# A nanobody against ribonuclease P protein

The target is the ribonuclease P protein component from Chloroflexota: MQRERRLRKSSDFAAARRHGRSWADPLLVLIARRNGADASRFGFAVGRRVGNAVVRNQIKRRLRALTRPVDIADGWDLLFIARQGAANSSFSELARAVSRLLKRSRVASL

The starting nanobody, numbered sequentially rather than by an antibody scheme: EVQLVESGGGLVQPGGSLRLSCAASGRITGNYVMGWYRQAPGKGRELVAGIYLFLDFTGYADSVKGRFTISRDNAKNTLYLQMNSLRPEDTAVYYCAFKEVRSGTPRRKRKIYWGQGTLVTVSS

Structure prediction before any mutation:
């Protein structure tokens, strides 16, 4: 049984924001930072300005599903931050935003 | 478990075209990474084209950009590689691959399933 690795602590989110490289899309921001470990971790930040708890949780679930198969180099923390436009996005629109960010950042292998 | 069956290889003249197919069975549906690799005699296996099925995120080796197109038919669970403007240096055994990836999993623990390969020969 293999657990997915997640950024959970607010200090880890803050460290990524402070020291990571970032790329912006109309729906999302991606931040990438080396973490010094052999496993990579994924974080998802959906602020209250995006929507109520139901909307925010839906966006988080969608982002987790879209990023689960992403093959990245070992030792990276990736933080996806939802922007206000994500609240009204479809699953397909969110998927295209993730794809654009992965292409621009070059963090994903094929 | 996943099984991959390639077809469509053969002998073709320079400038010609071929379409490779990879029929997949088992748990290939969903948001996984699939791709085509090739191995010329005496060389290592190299990525030719890849696709993240759910994301429509595709990528190509520089040597094939503009000539090759990866695509899929989800209803048939089939991956394709359209190869146009073929050159003698494209001669290789072409392999379909499926990568089963979970986010954050170290690369040493990731599983890759390979087909048996299909030979493409580009020669006058």
């Amino acid at each position: 049984m293999q657990r997915e690795r997640r950024l959970r602590k607010s200090s880890d989110f803050a460290a990524a924001r402070r020291h990571g490289r970032s790329w912006a899309d109309p729906l999302l921001v991606l931040i990438a930072r080396r973490n010094g470990a052999d496993a990579s971790r994924f974080g998802f930040a959906v602020g209250r300005r995006v929507g109520n708890a139901v909307v925010r949780n839906q966006i988080k679930r969608r982002l987790r599903a879209l990023t689960r198969p992403v093959d990245i180099a070992d030792g990276w923390d990736l933080l996806f931050i939802a922007r206000q436009g994500a609240a009204n996005s479809s699953f397909s629109e969110l998927a295209r935003a993730v794809s654009r960010l992965l292409k621009r950042s070059r963090v994903a292998s094929l | 478990e996943v099984q991959l069956v390639e077809s469509g290889g053969g002998l073709v003249q320079p400038g010609g075209s071929l379409r490779l197919s990879c029929a997949a069975s088992g748990r290939i549906t969903g948001n996984y990474v699939m791709g085509w690799y090739r191995q010329a005699p005496g060389k290592g296996r190299e990525l030719v084209a890849g696709i993240y099925l759910f994301l429509d995120f595709t990528g190509y080796a520089d040597s094939v950009k503009g000539r090759f197109t990866i695509s899929r038919d989800n209803a048939k669970n089939t991956l394709y590689l359209q190869m146009n403007s073929l050159r003698p240096e494209d001669t290789a055994v072409y392999y379909c691959a499926f990568k089963e990836v979970r986010s954050g999993t170290p690369r040493r623990k990731r599983k890759i399933y390979w087909g048996q390969g299909t030979l493409v020969t580009v020669s006058s």

Every structure and binding effect described here is a computed prediction, not a measurement.

## The target's P69–D71 loop and nearby helices

The binder's N31, in CDR1, rests on target P69, while its R110, in CDR3, forms a salt bridge with target D71 and hydrogen-bonds to the I72 backbone. Is the binder predicted to bind better with N31T and R110E?

No, about the same. T31 keeps P69 and adds target A65, but E110 puts a negative charge beside D71. The binder shifts, and new contacts with target R68 and A108 may offset the repulsion. The starting sequence remains the working design.

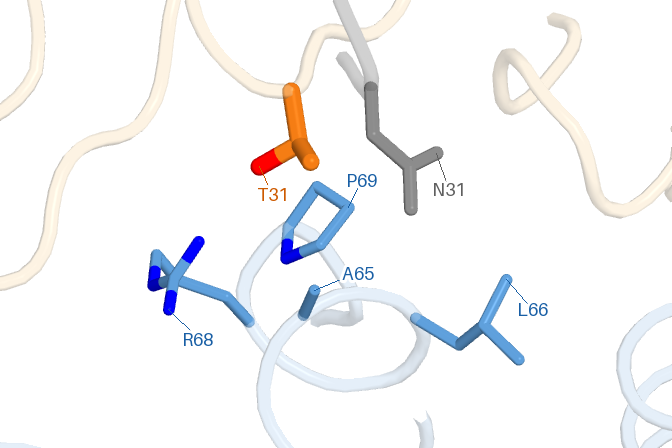
N31T near target A65, L66, R68 and P69, with the old side chain gray, the new one orange and target residues blue. Each close-up shows one of several predicted models, with close polar atoms joined by dashes; the description keeps to bonds found in a majority of the models.

In CDR2, the binder's L55 nestles against target L66, A95 and V98. Is L55I likely to make the binder stickier?

No, likely unchanged. Isoleucine, which branches closer to the backbone, only grazes target L66, V70 and L102. A new contact between binder F57 and target A108 may compensate. The substitution is set aside.

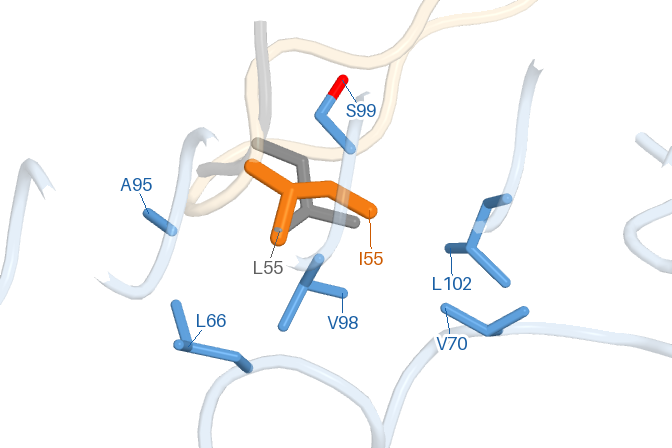
L55I among target L66, V70, A95, V98, S99 and L102.

The binder's F57 lies against target L102 and K103. Its S103, in CDR3, touches target F42 and R68 and shares a backbone hydrogen bond with R68. What do F57L and S103F do to predicted binding?

They strengthen it. L57 keeps the same partners, while F103 retains only the packing against R68. An aromatic ring can lie favorably along an arginine, but the contacts do not clearly explain the gain, and neither substitution can be credited alone. This candidate becomes the working design.

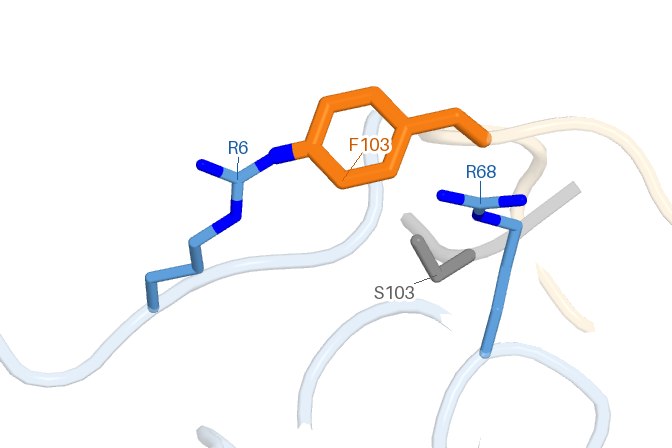
S103F with target R6 and R68, the old binder overlaid on the new pose.

Consider L55I in this background, where binder L55 touches target L66, A95 and V98 and hydrogen-bonds through its backbone to S99. Does it raise, lower or preserve predicted binding?

It lowers it sharply, leaving no reliable placement on the target. Since the same substitution was neutral earlier, its effect seems to depend on the surrounding residues. L55 stays.

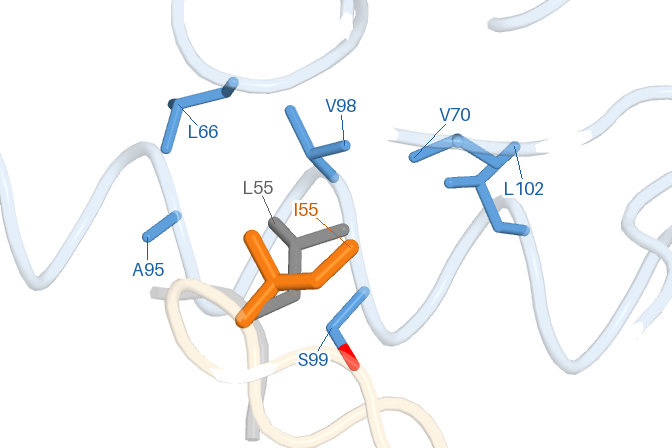
L55I beside target L66, V70, A95, V98, S99 and L102.

## The contacts around target R68 and D71

The binder's F103 leans on target R68. Is binding expected to improve with F103I?

No, it is much worse. I103 still meets R68, but elsewhere binder F54 loses target F91, L55 loses target A95, and N31 loses its hydrogen bond to the target L66 backbone. A side chain branched so near the backbone may reshape CDR3 and unseat the other loops. F103 is retained.

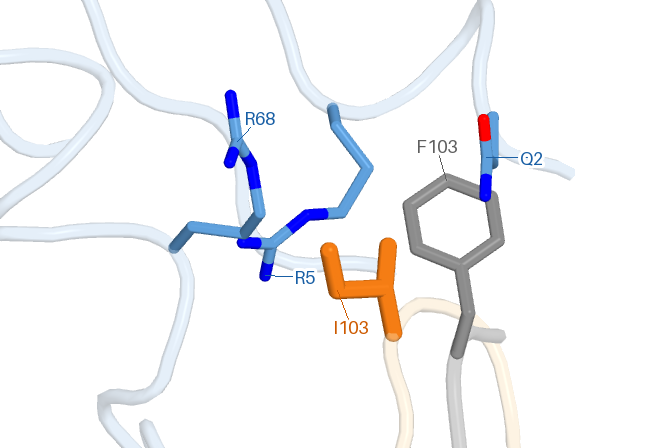
F103I with target Q2, R5 and R68, the old binder overlaid on the new pose.

The binder's Y52, in CDR2, sits against target P69, V70 and L110 and hydrogen-bonds to the backbones of target D71 and S109. Is Y52W likely to make the binder stickier?

No, likely far less sticky, and the complex cannot be modelled with confidence. Tryptophan is bulkier and lacks tyrosine's hydroxyl, so it probably cannot reproduce that mix of close packing and hydrogen bonding. Y52 stays.

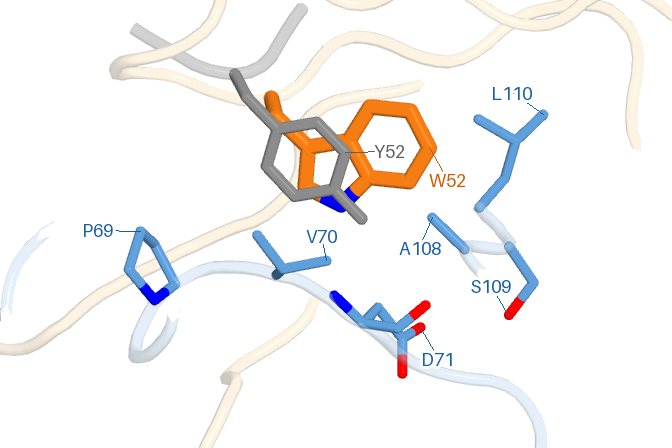
Y52W near target P69, V70, D71, A108, S109 and L110.

Within the binder's CDR3, V101 touches target P69, P106 has no lasting target contact, and R110 pairs with target D71. What do V101T, P106G and R110K do to modelled binding?

They strengthen it. The binder shifts, and T101 now meets target R68. K110 preserves the salt bridge, G106 remains free of steady contact, and binder R108 gains packing and a hydrogen bond to the R68 backbone. Glycine may give the loop freedom to settle there, though the substitutions' separate effects are unknown. All three enter the working design.

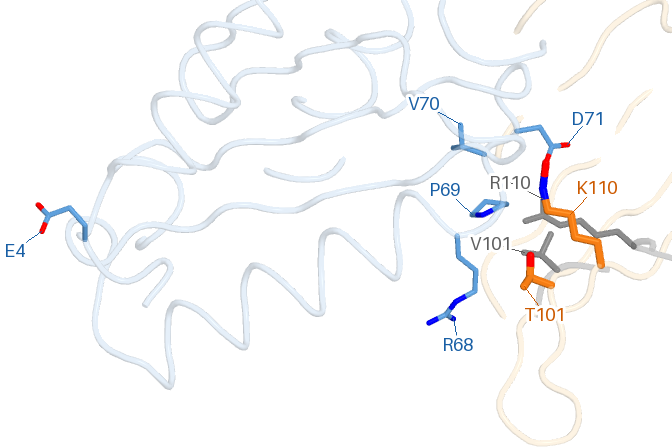
R110K and V101T with target E4, R68, P69, V70 and D71.

Consider N31F, L57K and K110E together. Binder N31 touches target P69 and hydrogen-bonds to the A65 and L66 backbones, L57 lies on target L102 and K103, and K110 pairs with target D71. Is predicted binding raised, lowered or preserved?

It is greatly lowered, with no dependable pose. Phenylalanine cannot make asparagine's side-chain hydrogen bonds, and the new charges would face like charges at target K103 and D71. Any of these could contribute, although E110 was tolerated in the first candidate. None is kept.

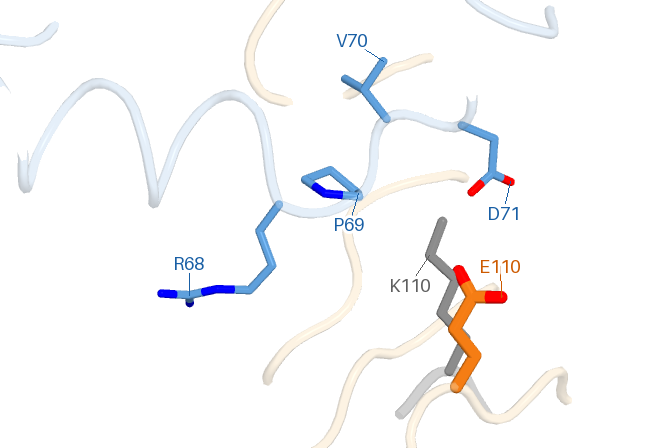
K110E with target R68, P69, V70 and D71, the variant overlaid on the earlier design's pose.

Binder N31 holds target A65, L66 and P69, L55 contacts target L66, A95, V98 and S99, and T101 rests on target R68. Is the binder predicted to bind better with N31T, L55I and T101I?

No, far worse. T31 has no steady partner, I55 loses V98, and I101 merely brushes P69. Binder R108 also lets go of R68, and binder K99 loses its salt bridge with target D71. The loosening spans all three loops and cannot be pinned on one substitution. The working design is unchanged.

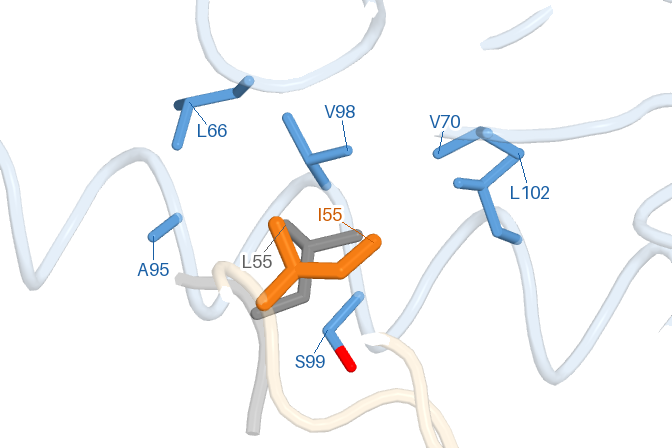
L55I with target L66, V70, A95, V98, S99 and L102.

The binder's F103 still lies along target R68. Is F103H likely to make the binder stickier?

No, likely unchanged, even though H103 makes only light contact with R68. Histidine is flat like phenylalanine and, unlike isoleucine, does not branch at its first side-chain carbon. That suggests shape matters more here than greasiness. F103 remains.

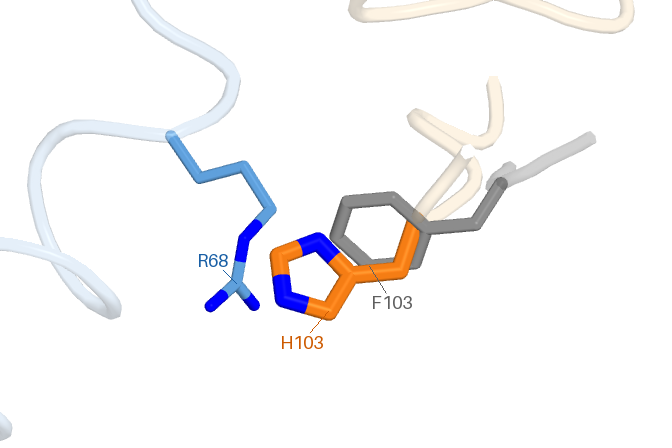
F103H next to target R68.

## The target's C-terminal helix and tail, and the R68 side

Binder Y52 engages target P69, V70, S109 and L110, L55 sits against target L66, A95, V98 and S99, and G59 just reaches target L110. What do Y52S, L55I and G59Y do to predicted binding?

They weaken it severely, and no convincing pose emerges. Serine would leave empty the space that the tyrosine ring fills, while a ring at position 59 may crowd the target's tail. The causes cannot be separated, and the candidate is dropped.

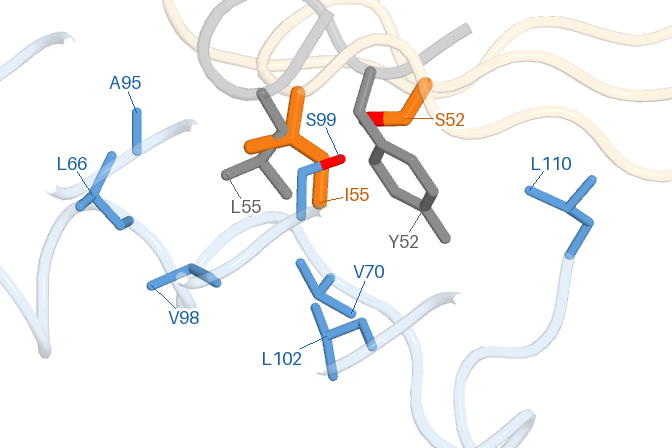
L55I and Y52S with target L66, V70, A95, V98, S99, L102 and L110.

Consider V33D, G59Y and F103H. Binder V33 grazes target P69, G59 grazes target L110, and F103 rests on target R68. Do they raise, lower or preserve computed binding?

They lower it steeply, leaving the binder's position uncertain. F103H was neutral alone, so suspicion falls on a charge introduced beside nonpolar P69 or on the added bulk near L110. The working design stands.

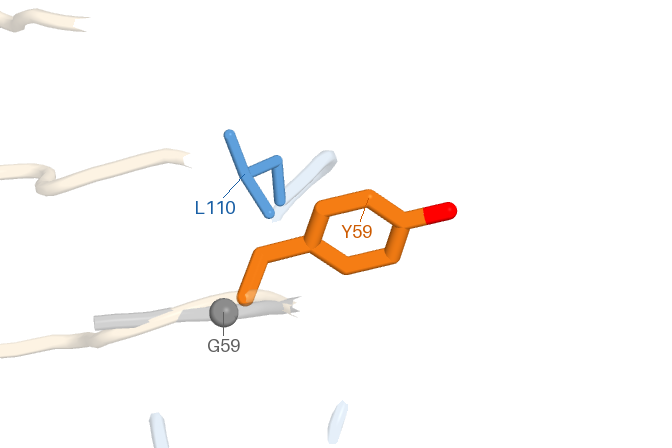
G59Y beside target L110, the variant overlaid on the earlier design's pose.

Binder F54 covers target L66 and F91, L57 meets target L102 and K103, and R108 lies against target R68 and hydrogen-bonds to its backbone. Is binding expected to be better with F54W, L57Q and R108E?

No, much worse, without a trustworthy pose. Tryptophan may be too large, glutamine is a polar replacement at a greasy contact, and glutamate cannot donate arginine's side-chain hydrogen bonds. Which matters most is unresolved, and none is carried forward.

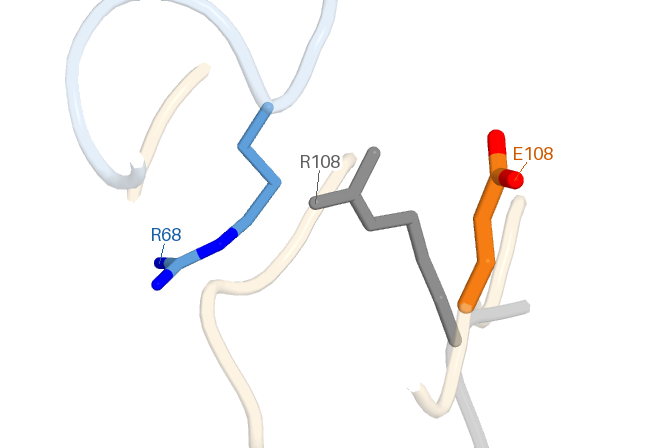
R108E near target R68, the variant overlaid on the earlier design's pose.

## CDR1, CDR2 and the target's N-terminus

The binder's Y32, in CDR1, has no persistent contact with the target. Is Y32G likely to make the binder stickier?

Yes, likely stickier. G32 only skims target P69, and an unfavorable approach between binder K65 and target R106, both positive, disappears. Direct contacts explain little, but removing the ring may let CDR1 seat more comfortably. G32 joins the working design.

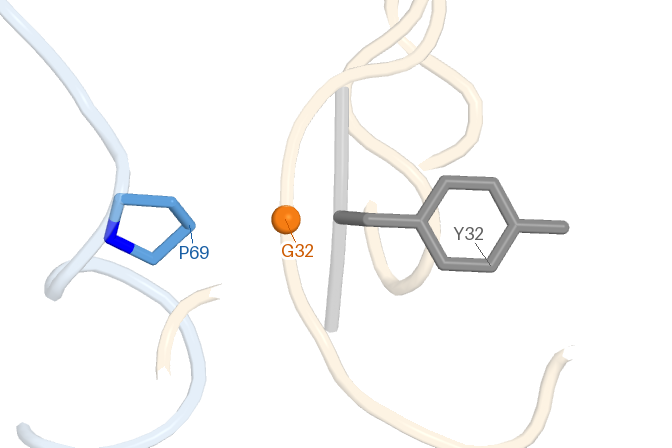
Y32G near target P69.

Binder L55 contacts target L66, A95, V98 and S99, D56 lightly touches target S99, and K109 lightly touches target M1. What do L55I, D56S and K109S do to predicted binding?

They strengthen it. I55 keeps leucine's contacts and now packs against S99 as well, S56 still skims S99, and binder S109 settles on M1. Binder F103 and G106 also engage target E4, the latter through a backbone hydrogen bond. Shedding a lysine may ease the approach to the arginine-rich N-terminus. All three are kept, though isoleucine's earlier showings argue against calling it better in itself.

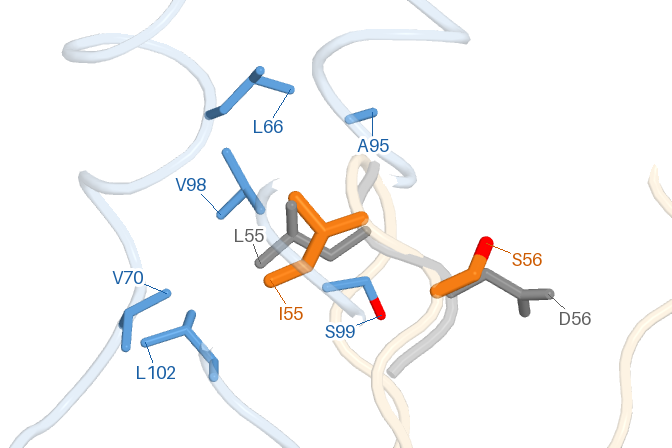
L55I and D56S with target L66, V70, A95, V98, S99 and L102.

Consider Y52D, F54D and L57F. Binder Y52 engages target P69, V70, D71, S109 and L110, F54 covers target L66 and F91, and L57 meets target L102 and K103. Is modelled binding raised, lowered or preserved?

It is lowered drastically, and no credible pose remains. The starting design accommodated F57, so the likelier cause is placing small, charged aspartates where aromatic rings covered nonpolar surface. These substitutions are discarded.

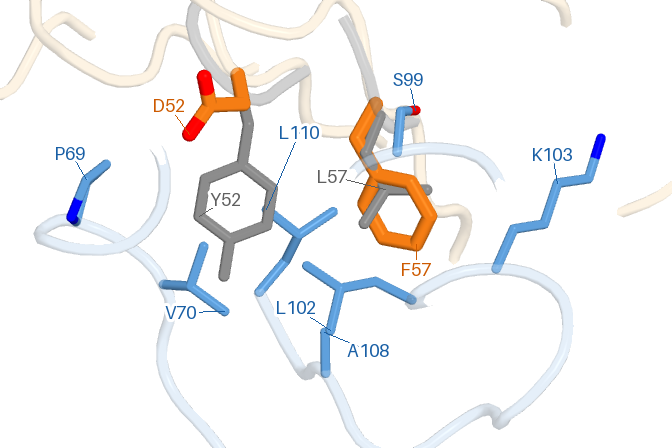
Y52D and L57F with target P69, V70, S99, L102, K103, A108 and L110, the variant overlaid on the earlier design's pose.

## What this target wants from a binder

The best design carries Y32G, L55I, D56S, F57L, V101T, S103F, P106G, K109S and R110K. It is predicted to bind far better than the start, with a confidently modelled interface: EVQLVESGGGLVQPGGSLRLSCAASGRITGNGVMGWYRQAPGKGRELVAGIYLFISLTGYADSVKGRFTISRDNAKNTLYLQMNSLRPEDTAVYYCAFKETRFGTGRRSKKIYWGQGTLVTVSS

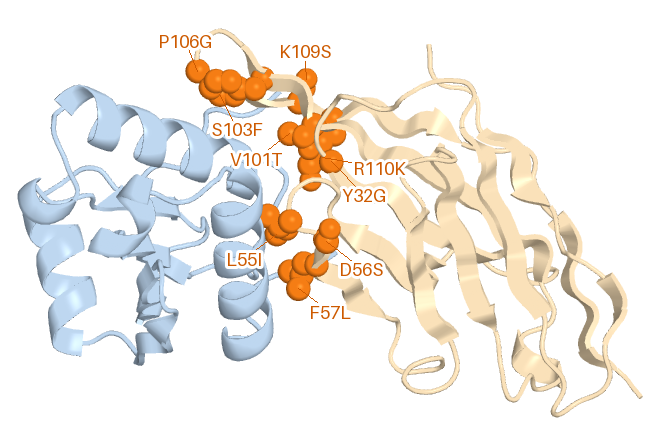
The whole final complex, with the target pale blue, the binder pale orange and side chains that differ from the start as orange spheres.

The predictions favor a largely nonpolar CDR2. Binder Y52 supplies a ring for target P69, V70 and L110, plus hydrogen bonds to the target backbone. F54 covers target L66 and F91, while position 55 takes leucine or, in the right background, isoleucine against L66, A95 and V98. L57 suits target L102 and K103. In CDR1, the favored combination is N31, bonded to the target A65 backbone, a glycine at 32, and a nonpolar V33 against target L110.

In CDR3, the models favor T101 and a flat ring at 103 beside target R68, with positive R108 and K110 facing target D71. The stretch from binder G106 to S109 follows the target's N-terminus, making backbone hydrogen bonds with Q2 and E4.

The clearest substitutions to avoid are Y52W and F103I, each predicted to be very damaging alone. More tentatively, because they were tried only in combinations, the predictions disfavor charged or polar replacements at binder positions 33, 52, 54 and 57, and a bulky residue at 59.